The target is a cupin domain-containing protein from Eubacteriales, and the binder is a nanobody of 115 residues. Nothing here has been measured in a binding experiment; every structure and every effect is a computed prediction. Residues are numbered sequentially along each chain.

Target sequence: MEKVYRFNQSEKKLVEKILDDDVAMINHMILNQEDALPEHDSNSNVYLIVVRGAISAQLGDNPAKRYEEGSIINIPGKIKMNISNVDSDQAEFFVVKAPSPRLYK

Starting nanobody sequence: QVQLQESGGGLVQAGGSLRLSCAVSGIIDSNYLMYWYRQAPGKQRELVAIIWSNGAAVYADSAKGRFTISRDNTKNTVYLQMDNLKPEDTAVYYCNAFKDDVRYWGQGTQVTVSS

A model of the two together, with the target as the first chain:
């Protein structure tokens, strides 16, 4: 049977883990203007799903690029990522790791 | 206790260069983000650049192509190289460290660019 998760529909800065199971991990982020996340990498393949505003993402050895709402960015495993919100009022995005990070522990 | 100390500001003619430094104490490792901000008289503070512990950087539009942020993790020091300075770059420049959801501010260093 289906299992229903809910994410916080906040207008405030937010970092929340929505689910973390044997299949996948999903995080939900809201960044205010000029916020940045700490450096992150993942053994799992990552999808970044930008649903509001824009993010700036520096991936691997590439220069930082701006990704607007409506973007889904696929990042292979073991690629370092540095994510910030340089210039949008708020940036809201989801981070999906699949397969689950538990596979690599 | 975390302390940030900016240095390297001063008076410079347009077209000139300055290198700002931000020395960080009270953080044991290099696992923090560093920001440079600036604030001109009568204006809101604005972002200049962000640098991660791994040296990755992102810049505001006003800084792209002229300013370079860098860091030396062995000295816990972050730098802002400012080239081709213009009078509109005149401001107090602040460093800001972000670690574990806490922001730490320096006292600022004045940069004045004369025409």
């Amino acid at each position: 049977m289906e299992k229903v998760y809910r994410f916080n529909q906040s207008e405030k800065k937010l970092v929340e883990k929505i689910l973390d199971d044997d299949v996948a991990m999903i995080n939900h982020m809201i960044l205010n203007q000029e916020d940045a996340l700490p450096e992150h990498d993942s053994n799992s393949n990552v999808y970044l799903i930008v649903v509001r505003g824009a993010i700036s993402a520096q991936l691997g050895d590439n220069p930082a690029k701006r990704y607007e709402e409506g973007s889904i960015i696929n990042i292979p495993g073991k690629i370092k990522m540095n994510i910030s919100n340089v210039d949008s009022d708020q940036a809201e995005f989801f981070v999906v790791k699949a397969p689950s990070p538990r596979l690599y522990k | 206790q975390v302390q940030l100390q900016e240095s390297g500001g001063g008076l410079v003619q347009a077209g000139g260069s300055l290198r700002l430094s931000c020395a960080v104490s009270g953080i044991i490792d290099s696992n923090y983000l560093m920001y440079w901000y600036r604030q001109a008289p009568g204006k809101q503070r604005e972002l200049v650049a962000i640098i991660w512990s791994n040296g990755a950087a992102v810049y505001a539009d006003s800084a792209k192509g002229r300013f370079t942020i860098s860091r030396d993790n062995t000295k816990n020091t972050v730098y802002l190289q400012m080239d081709n300075l213009k009078p509109e770059d005149t401001a107090v420049y602040y460093c800001n460290a972000f670690k574990d959801d806490v922001r730490y501010w320096g006292q600022g260093t004045q940069v004045t660019v004369s025409s």

In the starting model, the nanobody sits against target loops around Glu34 to Glu39 and strands that include Gln58 and Asn82 to Ser84. Binder Trp52, in CDR2, is the centerpiece: it packs on the target's Ala36, Glu39, Asn82, Ile83 and Ser84, and its side chain hydrogen-bonds to the backbone of Leu37. Beside it, binder Ser53 and Asn54 hydrogen-bond to target Glu39, and Asn54 also reaches Asn82. Binder Ala56 packs on target Gln58 and Asn82, and Val58 on Val86. From CDR1, Leu33 packs on target Ala36, while Tyr35 hydrogen-bonds to the backbone of Glu34 and Ala36. Framework residues Tyr37 and Leu47 both meet target Glu34. This design is the first parent sequence; each design below edits the best one so far.

Problem: W52F + F98R. The first edit trades the central Trp52 for a smaller aromatic. The second puts a positive charge in CDR3, where Phe98 only grazes target Lys13 and Ala36. What happens to the interface?

Solution: This pair is predicted to be strongly harmful, and the parent sequence stays as it is. The model no longer places the binder reliably, so there are no new contacts to read. Arg98 would bring positive charge near the target's Lys13, which may repel it, but the pair doesn't show which edit does the damage.

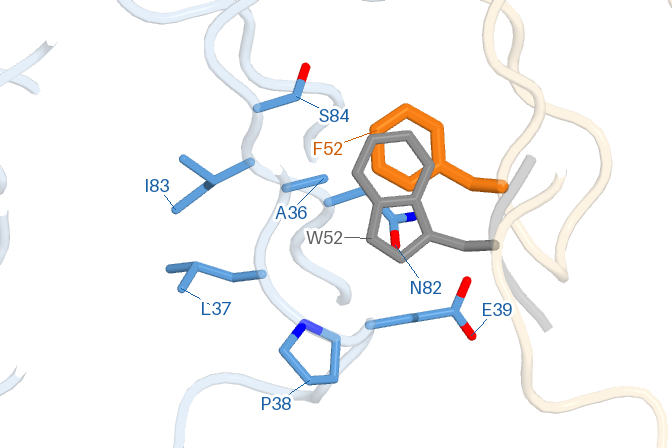
W52F, with the old side chain in gray, the new one in orange and target residues, including Ala36, Leu37, Glu39 and Asn82, in blue. These views use one predicted model apiece and draw its polar contacts as dashes; a bond that most other predictions lack is treated as absent in the text.

Problem: L33I + N54S. Leu33 packs on target Ala36, and isoleucine is a close relative. Asn54 hydrogen-bonds to target Glu39 and Asn82 and packs on Glu39; serine is shorter but still polar. Does the binder gain or lose?

Solution: Together these edits are predicted to be very helpful, and both join the parent sequence. Ile33 still packs on target Ala36, and Ser54 keeps a hydrogen bond to Glu39. Binder Leu47 now packs on target Val86, and Trp52 hydrogen-bonds to Asn82. Some contacts go, among them Trp52 packing on Ile83 and the Ser53 hydrogen bond to Glu39. This mixed exchange doesn't clearly explain so large a gain.

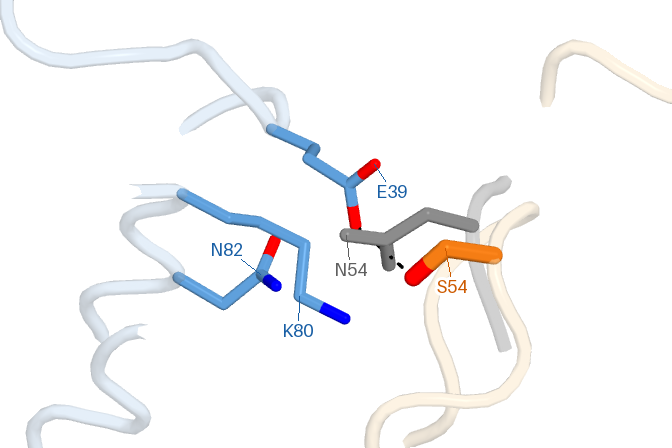
N54S beside target residues Glu39, Lys80 and Asn82.

Problem: S54A + A56L. Ser54 hydrogen-bonds to target Glu39, and alanine can't do that with its side chain. Ala56 packs on target Gln58, and leucine is much bulkier. Is the trade worthwhile?

Solution: No: the pair is predicted to be strongly harmful and is dropped. The binder's placement becomes uncertain, leaving no contacts to compare. A lost polar group and added bulk are both plausible causes, and this design can't separate them.

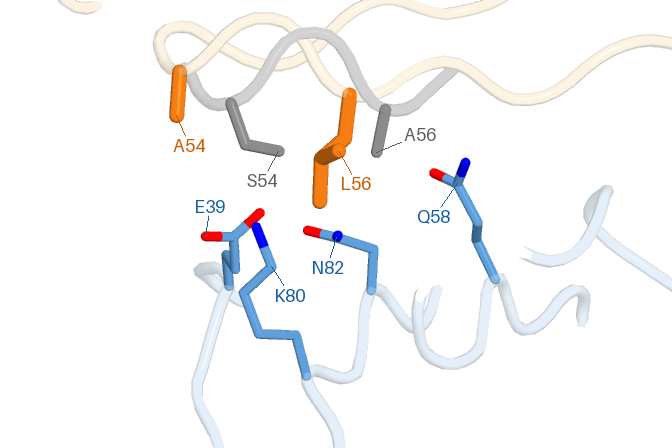
S54A and A56L, with target residues Glu39, Gln58, Lys80 and Asn82.

Problem: V58Y + F98L. Val58 packs on target Ala64 and Val86; tyrosine offers a larger, aromatic surface. Phe98 makes only light contact with target Ala36, and leucine is smaller. How does the interface respond?

Solution: The two edits are predicted to be helpful, and both are carried forward. Tyr58 packs on the same two target residues, and Leu98 still only brushes Ala36. The new contacts appear elsewhere in CDR3: binder Asp101 forms a salt bridge with target Lys13, while Arg103 forms one with Asp35 and hydrogen-bonds to the backbone of Glu34. These added charge pairings may account for the gain, though neither edit can be credited alone.

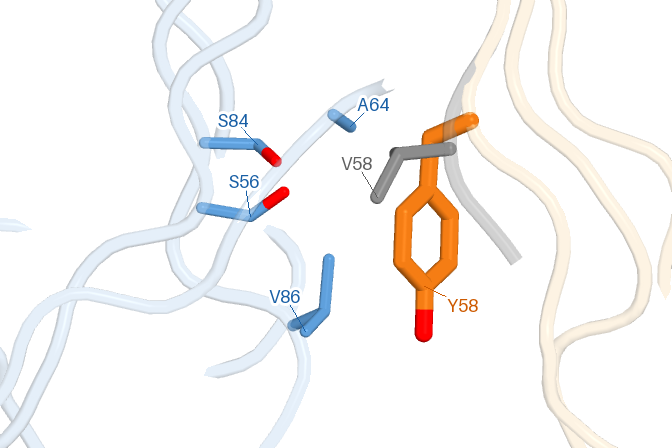
V58Y near target residues Ser56, Ala64, Ser84 and Val86.

Problem: I33L + Y58Q. The first edit restores the starting residue at a position that packs on target Ala36. The second replaces Tyr58, which packs on target Ala64 and Val86, with a polar, non-aromatic side chain. Can extra hydrogen bonds make up for the lost ring?

Solution: The prediction says they can't: the pair is strongly harmful, and the parent sequence stands. Yet Gln58 hydrogen-bonds to target Ser56, Ser84 and the backbone of Asn82, and packs on Ser56 and Ala64. Leu33 still packs on Ala36. Losing the nonpolar contact with Val86 may matter, but the contacts alone don't explain the size of the drop.

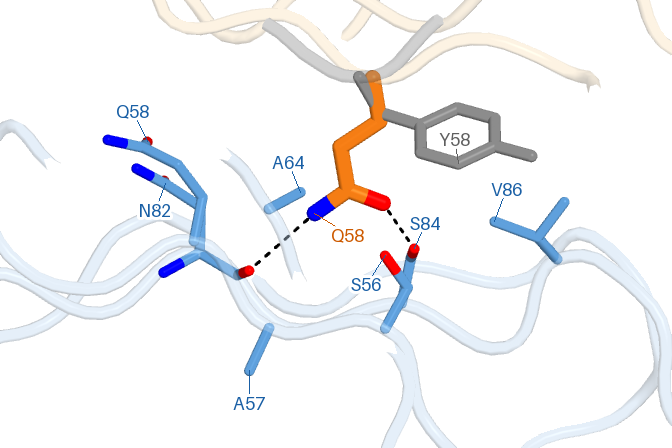
Y58Q among target residues including Ser56, Ala64, Asn82, Ser84 and Val86.

Problem: Y58H + R103P. Tyr58 packs on target Ala64 and Val86. Arg103 pairs with Asp35 and hydrogen-bonds to the backbone of Glu34; proline has no charge to offer. Which contacts survive?

Solution: None can be read with confidence, and the pair is predicted to be strongly harmful. Neither edit is kept. Proline can't replace arginine's salt bridge, a likely part of the problem, although the histidine may contribute too.

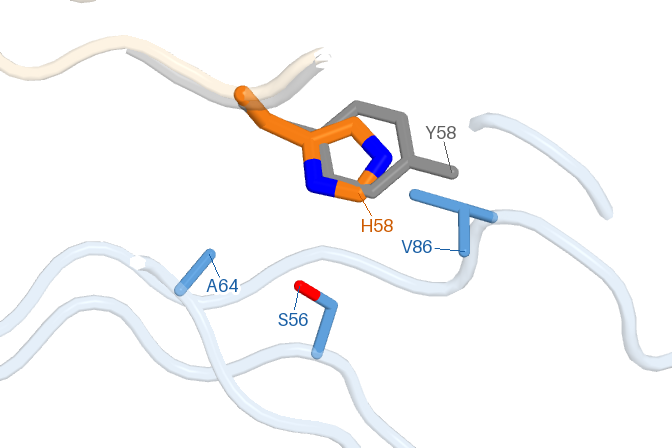
Y58H, laid onto the parent's pose, with target residues Ser56, Ala64 and Val86.

Problem: W52Y + A57T. Trp52 packs on target Ala36, Glu39, Asn82 and Ser84, and hydrogen-bonds to Asn82 and the backbone of Leu37. Tyrosine is aromatic and polar, but smaller. Ala57 lightly touches target Gln58 and Ala64, where threonine adds a little bulk. Is tyrosine a good enough stand-in?

Solution: As a pair, the edits are predicted to be strongly harmful, so the parent sequence keeps Trp52 and Ala57. The modelled complex is no longer dependable. Tyrosine's smaller surface may fail to cover what tryptophan covers, but A57T shares the suspicion.

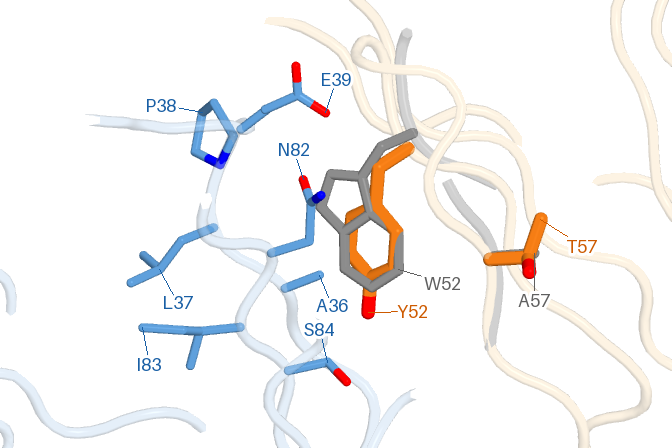
W52Y and A57T, laid onto the parent's pose, with target residues including Ala36, Leu37, Glu39 and Asn82.

Problem: W52Y + L98I. The same tryptophan edit returns with a different partner, a swap between similar nonpolar residues at a position that only grazes target Ala36. Does the new company change the result?

Solution: It doesn't. This design, too, is predicted to be strongly harmful and is set aside, again without a trustworthy pose. Since W52Y fails beside two different and modest partners, the loss of tryptophan's larger surface becomes the likelier cause, though still not an isolated one.

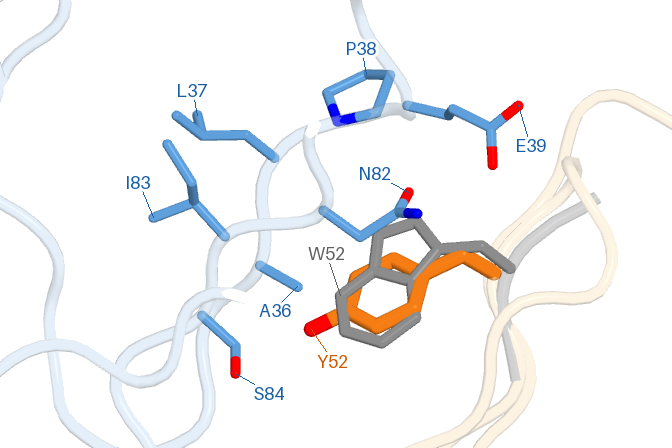
W52Y, laid onto the parent's pose, with target residues including Ala36, Leu37, Asn82 and Ser84.

Problem: A56G. Ala56 packs on target Gln58. Glycine removes even that small side chain. What does the interface do without it?

Solution: The single edit is predicted to be very helpful, and Gly56 enters the parent sequence. It touches target Gln58 and Asn82 only lightly. Meanwhile binder Trp52 packs on Ile83 again, though it loses its hydrogen bond to Asn82, and the backbone of Ser54 hydrogen-bonds to Glu39. A smaller residue here may give its neighbors room to settle against the target.

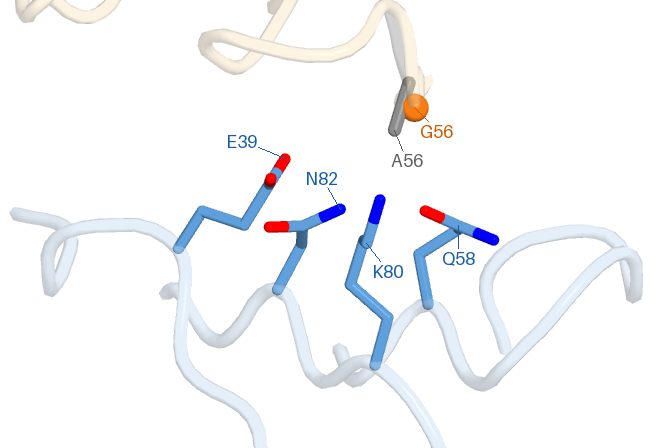
A56G, with target residues Glu39, Gln58, Lys80 and Asn82.

Problem: W52G + G56S. Trp52 packs on target Ala36, Glu39, Asn82, Ile83 and Ser84, and hydrogen-bonds to the backbone of Leu37. Gly56 lies lightly against Gln58 and Asn82. The edits remove one side chain and add a small polar one. Can serine compensate?

Solution: Apparently not; the combination is predicted to be strongly harmful, and the parent sequence is unchanged. No reliable contacts remain to describe. Glycine has no side chain with which to replace tryptophan's broad packing, which probably weighs heavily here.

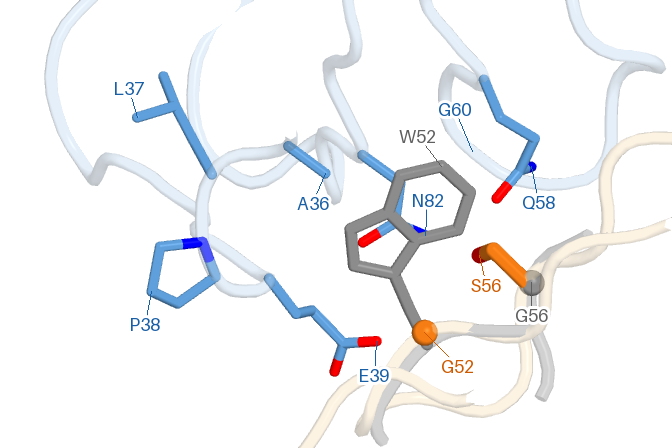
W52G and G56S, laid onto the parent's pose, with target residues including Ala36, Glu39, Gln58 and Asn82.

Problem: R103N. Arg103 forms a salt bridge with target Asp35 and hydrogen-bonds to the backbone of Glu34. Asparagine is polar but uncharged. Is polarity enough?

Solution: By prediction it isn't: this lone edit is strongly harmful, and Arg103 stays. The model loses its confident placement. Asparagine can't form the salt bridge with Asp35, the simplest likely reason.

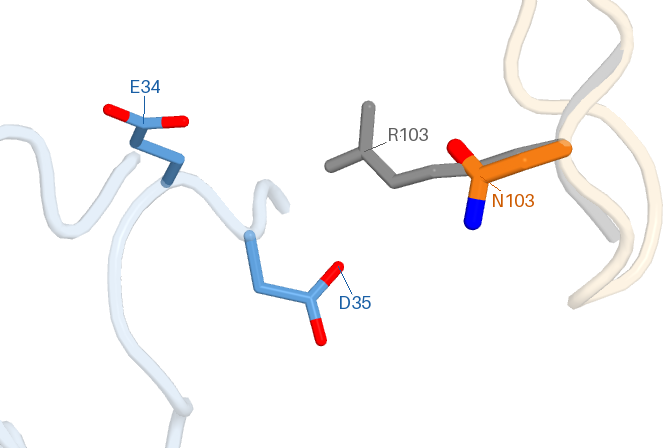
R103N, laid onto the parent's pose, with target residues Glu34 and Asp35.

Problem: S54Q + L98Y. Ser54 hydrogen-bonds to target Glu39 and Lys80, packs on Lys80, and adds a backbone hydrogen bond to Glu39. Leu98 barely meets Asp35 and Ala36. Both replacements are larger and can hydrogen-bond. Does greater reach help?

Solution: The pair is predicted to be harmful, though less so than the worst designs, and neither edit is adopted. Tyr98 does gain a hydrogen bond to target Lys13. Gln54, however, only packs on Glu39, and the polar contacts of Ser54 are gone. That loss may outweigh the gain.

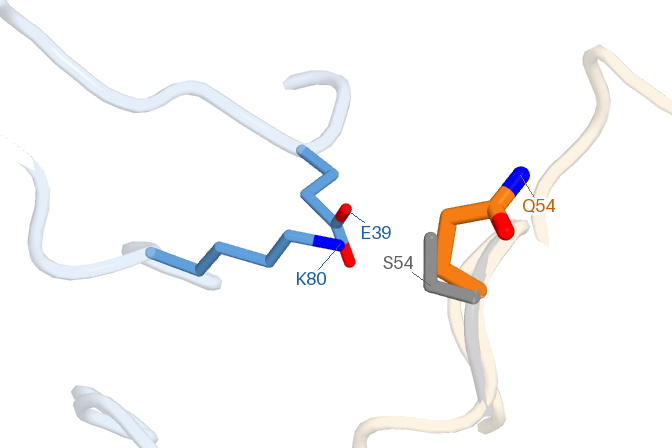
S54Q beside target residues Glu39 and Lys80.

Problem: S53T. Ser53 makes slight contact with target Glu39. Threonine keeps the hydroxyl and adds a methyl group. Does that small addition matter?

Solution: Hardly at all; the edit is predicted to be harmless, with no real change either way. Thr53 touches Glu39 as lightly as serine does, which fits the flat result. The parent sequence keeps Ser53.

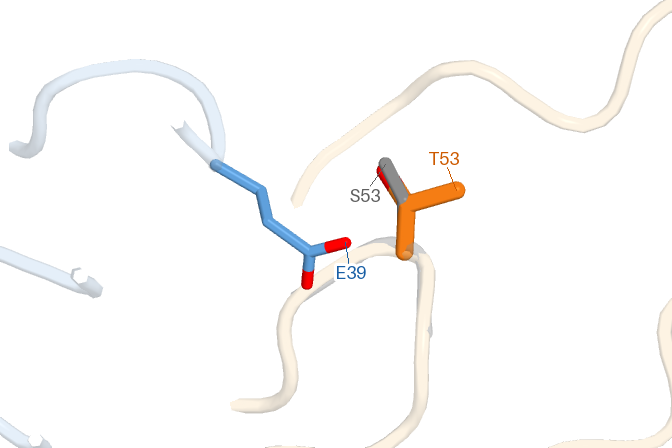
S53T next to target residue Glu39.

Problem: I50F. Ile50 lies at the edge of contact with target Ser84 and Val86. Phenylalanine is larger and aromatic. Does more surface mean a better interface?

Solution: Here the larger side chain is predicted to be harmful, and Ile50 remains. Phe50 does pack on target Ala36, Ser84 and Val86, and the backbone of binder Ala57 gains a hydrogen bond to Gln58. But Leu47 stops packing on Val86, and Tyr58 on Ala64. The added bulk may be displacing neighbors that already do useful work.

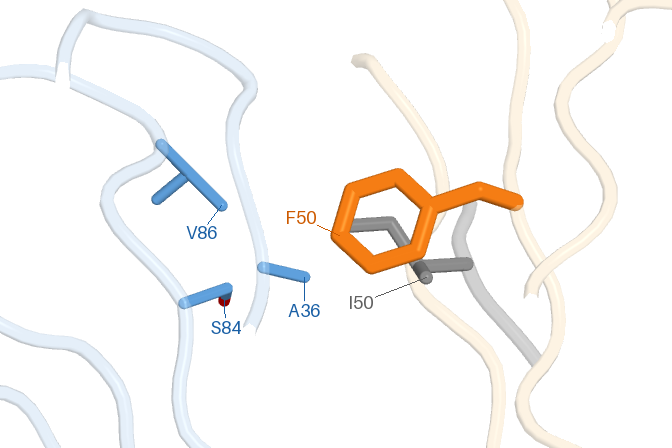
I50F with target residues Ala36, Ser84 and Val86.

Problem: W52I + G56L. Trp52 still has its broad packing and its hydrogen bond to the backbone of Leu37; isoleucine is nonpolar but not aromatic. Gly56 touches Gln58 and Asn82 lightly, and leucine is far larger. Can the two nonpolar side chains share the work?

Solution: They are predicted to be strongly harmful together, and the parent sequence holds. The pose can't be trusted. Isoleucine offers less surface than tryptophan and can't make its side-chain hydrogen bond, while Leu56 adds bulk; either could be to blame.

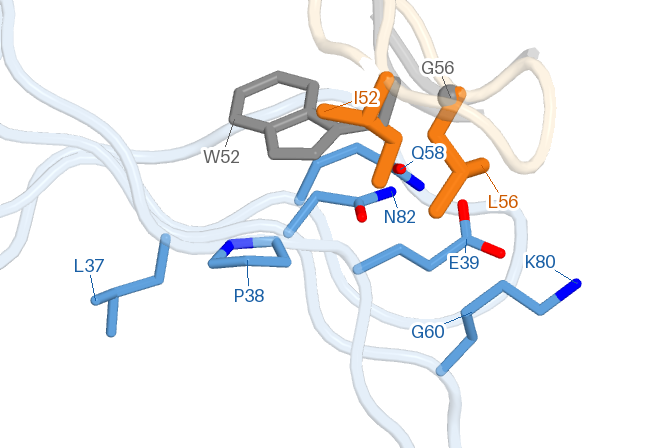
W52I and G56L, laid onto the parent's pose, with target residues including Leu37, Glu39, Gln58 and Asn82.

Problem: Y35H. Tyr35 packs on target Glu34 and hydrogen-bonds to its backbone. Histidine is also a polar ring, but smaller. Does it hold the same spot?

Solution: It doesn't, and the edit is predicted to be harmful, so Tyr35 stays. His35 keeps no lasting contact with the target. Binder Trp52 also stops packing on Ala36, while Tyr58 picks up packing on Ser56. The smaller ring probably falls short of what tyrosine reaches.

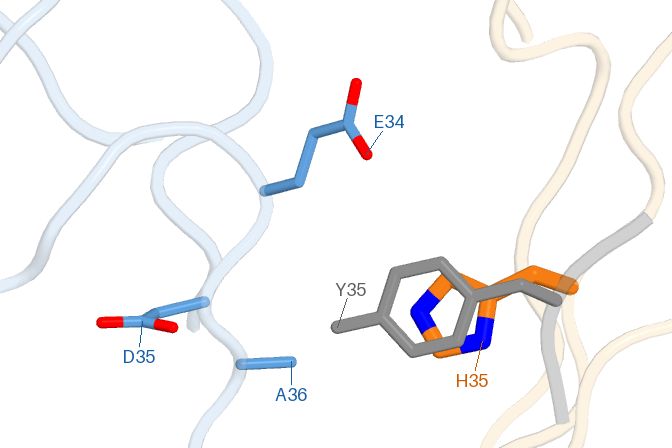
Y35H near target residues Glu34, Asp35 and Ala36.

The best design overall is therefore the parent sequence as it stood after A56G. It carries L33I + N54S + V58Y + F98L + A56G, and is predicted to be far better than the starting nanobody.

Final nanobody sequence: QVQLQESGGGLVQAGGSLRLSCAVSGIIDSNYIMYWYRQAPGKQRELVAIIWSSGGAYYADSAKGRFTISRDNTKNTVYLQMDNLKPEDTAVYYCNALKDDVRYWGQGTQVTVSS

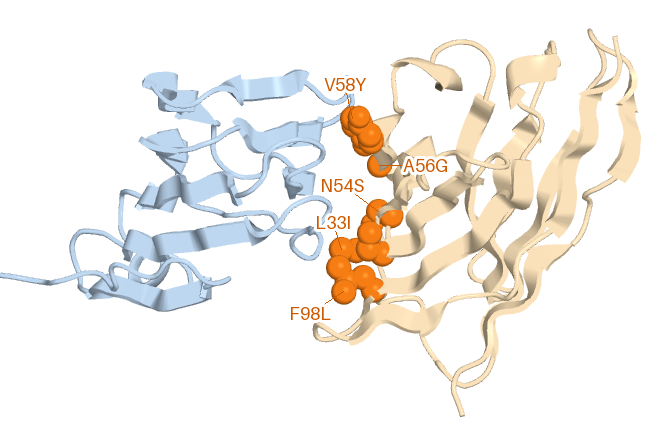
The whole final complex, with the target in pale blue, the binder in pale orange, and the side chains that differ from the start as orange spheres.

What does this target want from a binder? The predictions favor a large aromatic anchor, tryptophan, at position 52, covering target Ala36, Glu39 and Asn82 to Ser84. Phenylalanine, tyrosine, isoleucine and glycine all do badly there, though always alongside another edit. They also favor positive charge at 103 to meet target Asp35: asparagine fails there on its own. Asp101 opposite target Lys13 looks useful, but is never tested directly.

Around these anchors, size matters. Position 56 favors glycine, the clearest single gain; leucine and serine appear there only in failing pairs. Position 54 seems to suit a small polar residue facing Glu39 and Lys80, and position 58 a tyrosine against Ala64 and Val86, though both lessons rest on paired edits. Tyrosine is preferred to histidine at 35, and isoleucine to phenylalanine at 50. Position 53 tolerates serine or threonine. At 33, a nonpolar residue against Ala36 is common to every design, but the choice between leucine and isoleucine is unsettled, as is the best residue at 98.

The predictions warn against shrinking Trp52, removing the charge of Arg103, and adding bulk where neighbors already fit. They also caution against counting contacts: Gln58 gains several hydrogen bonds, yet its design is predicted to fare far worse.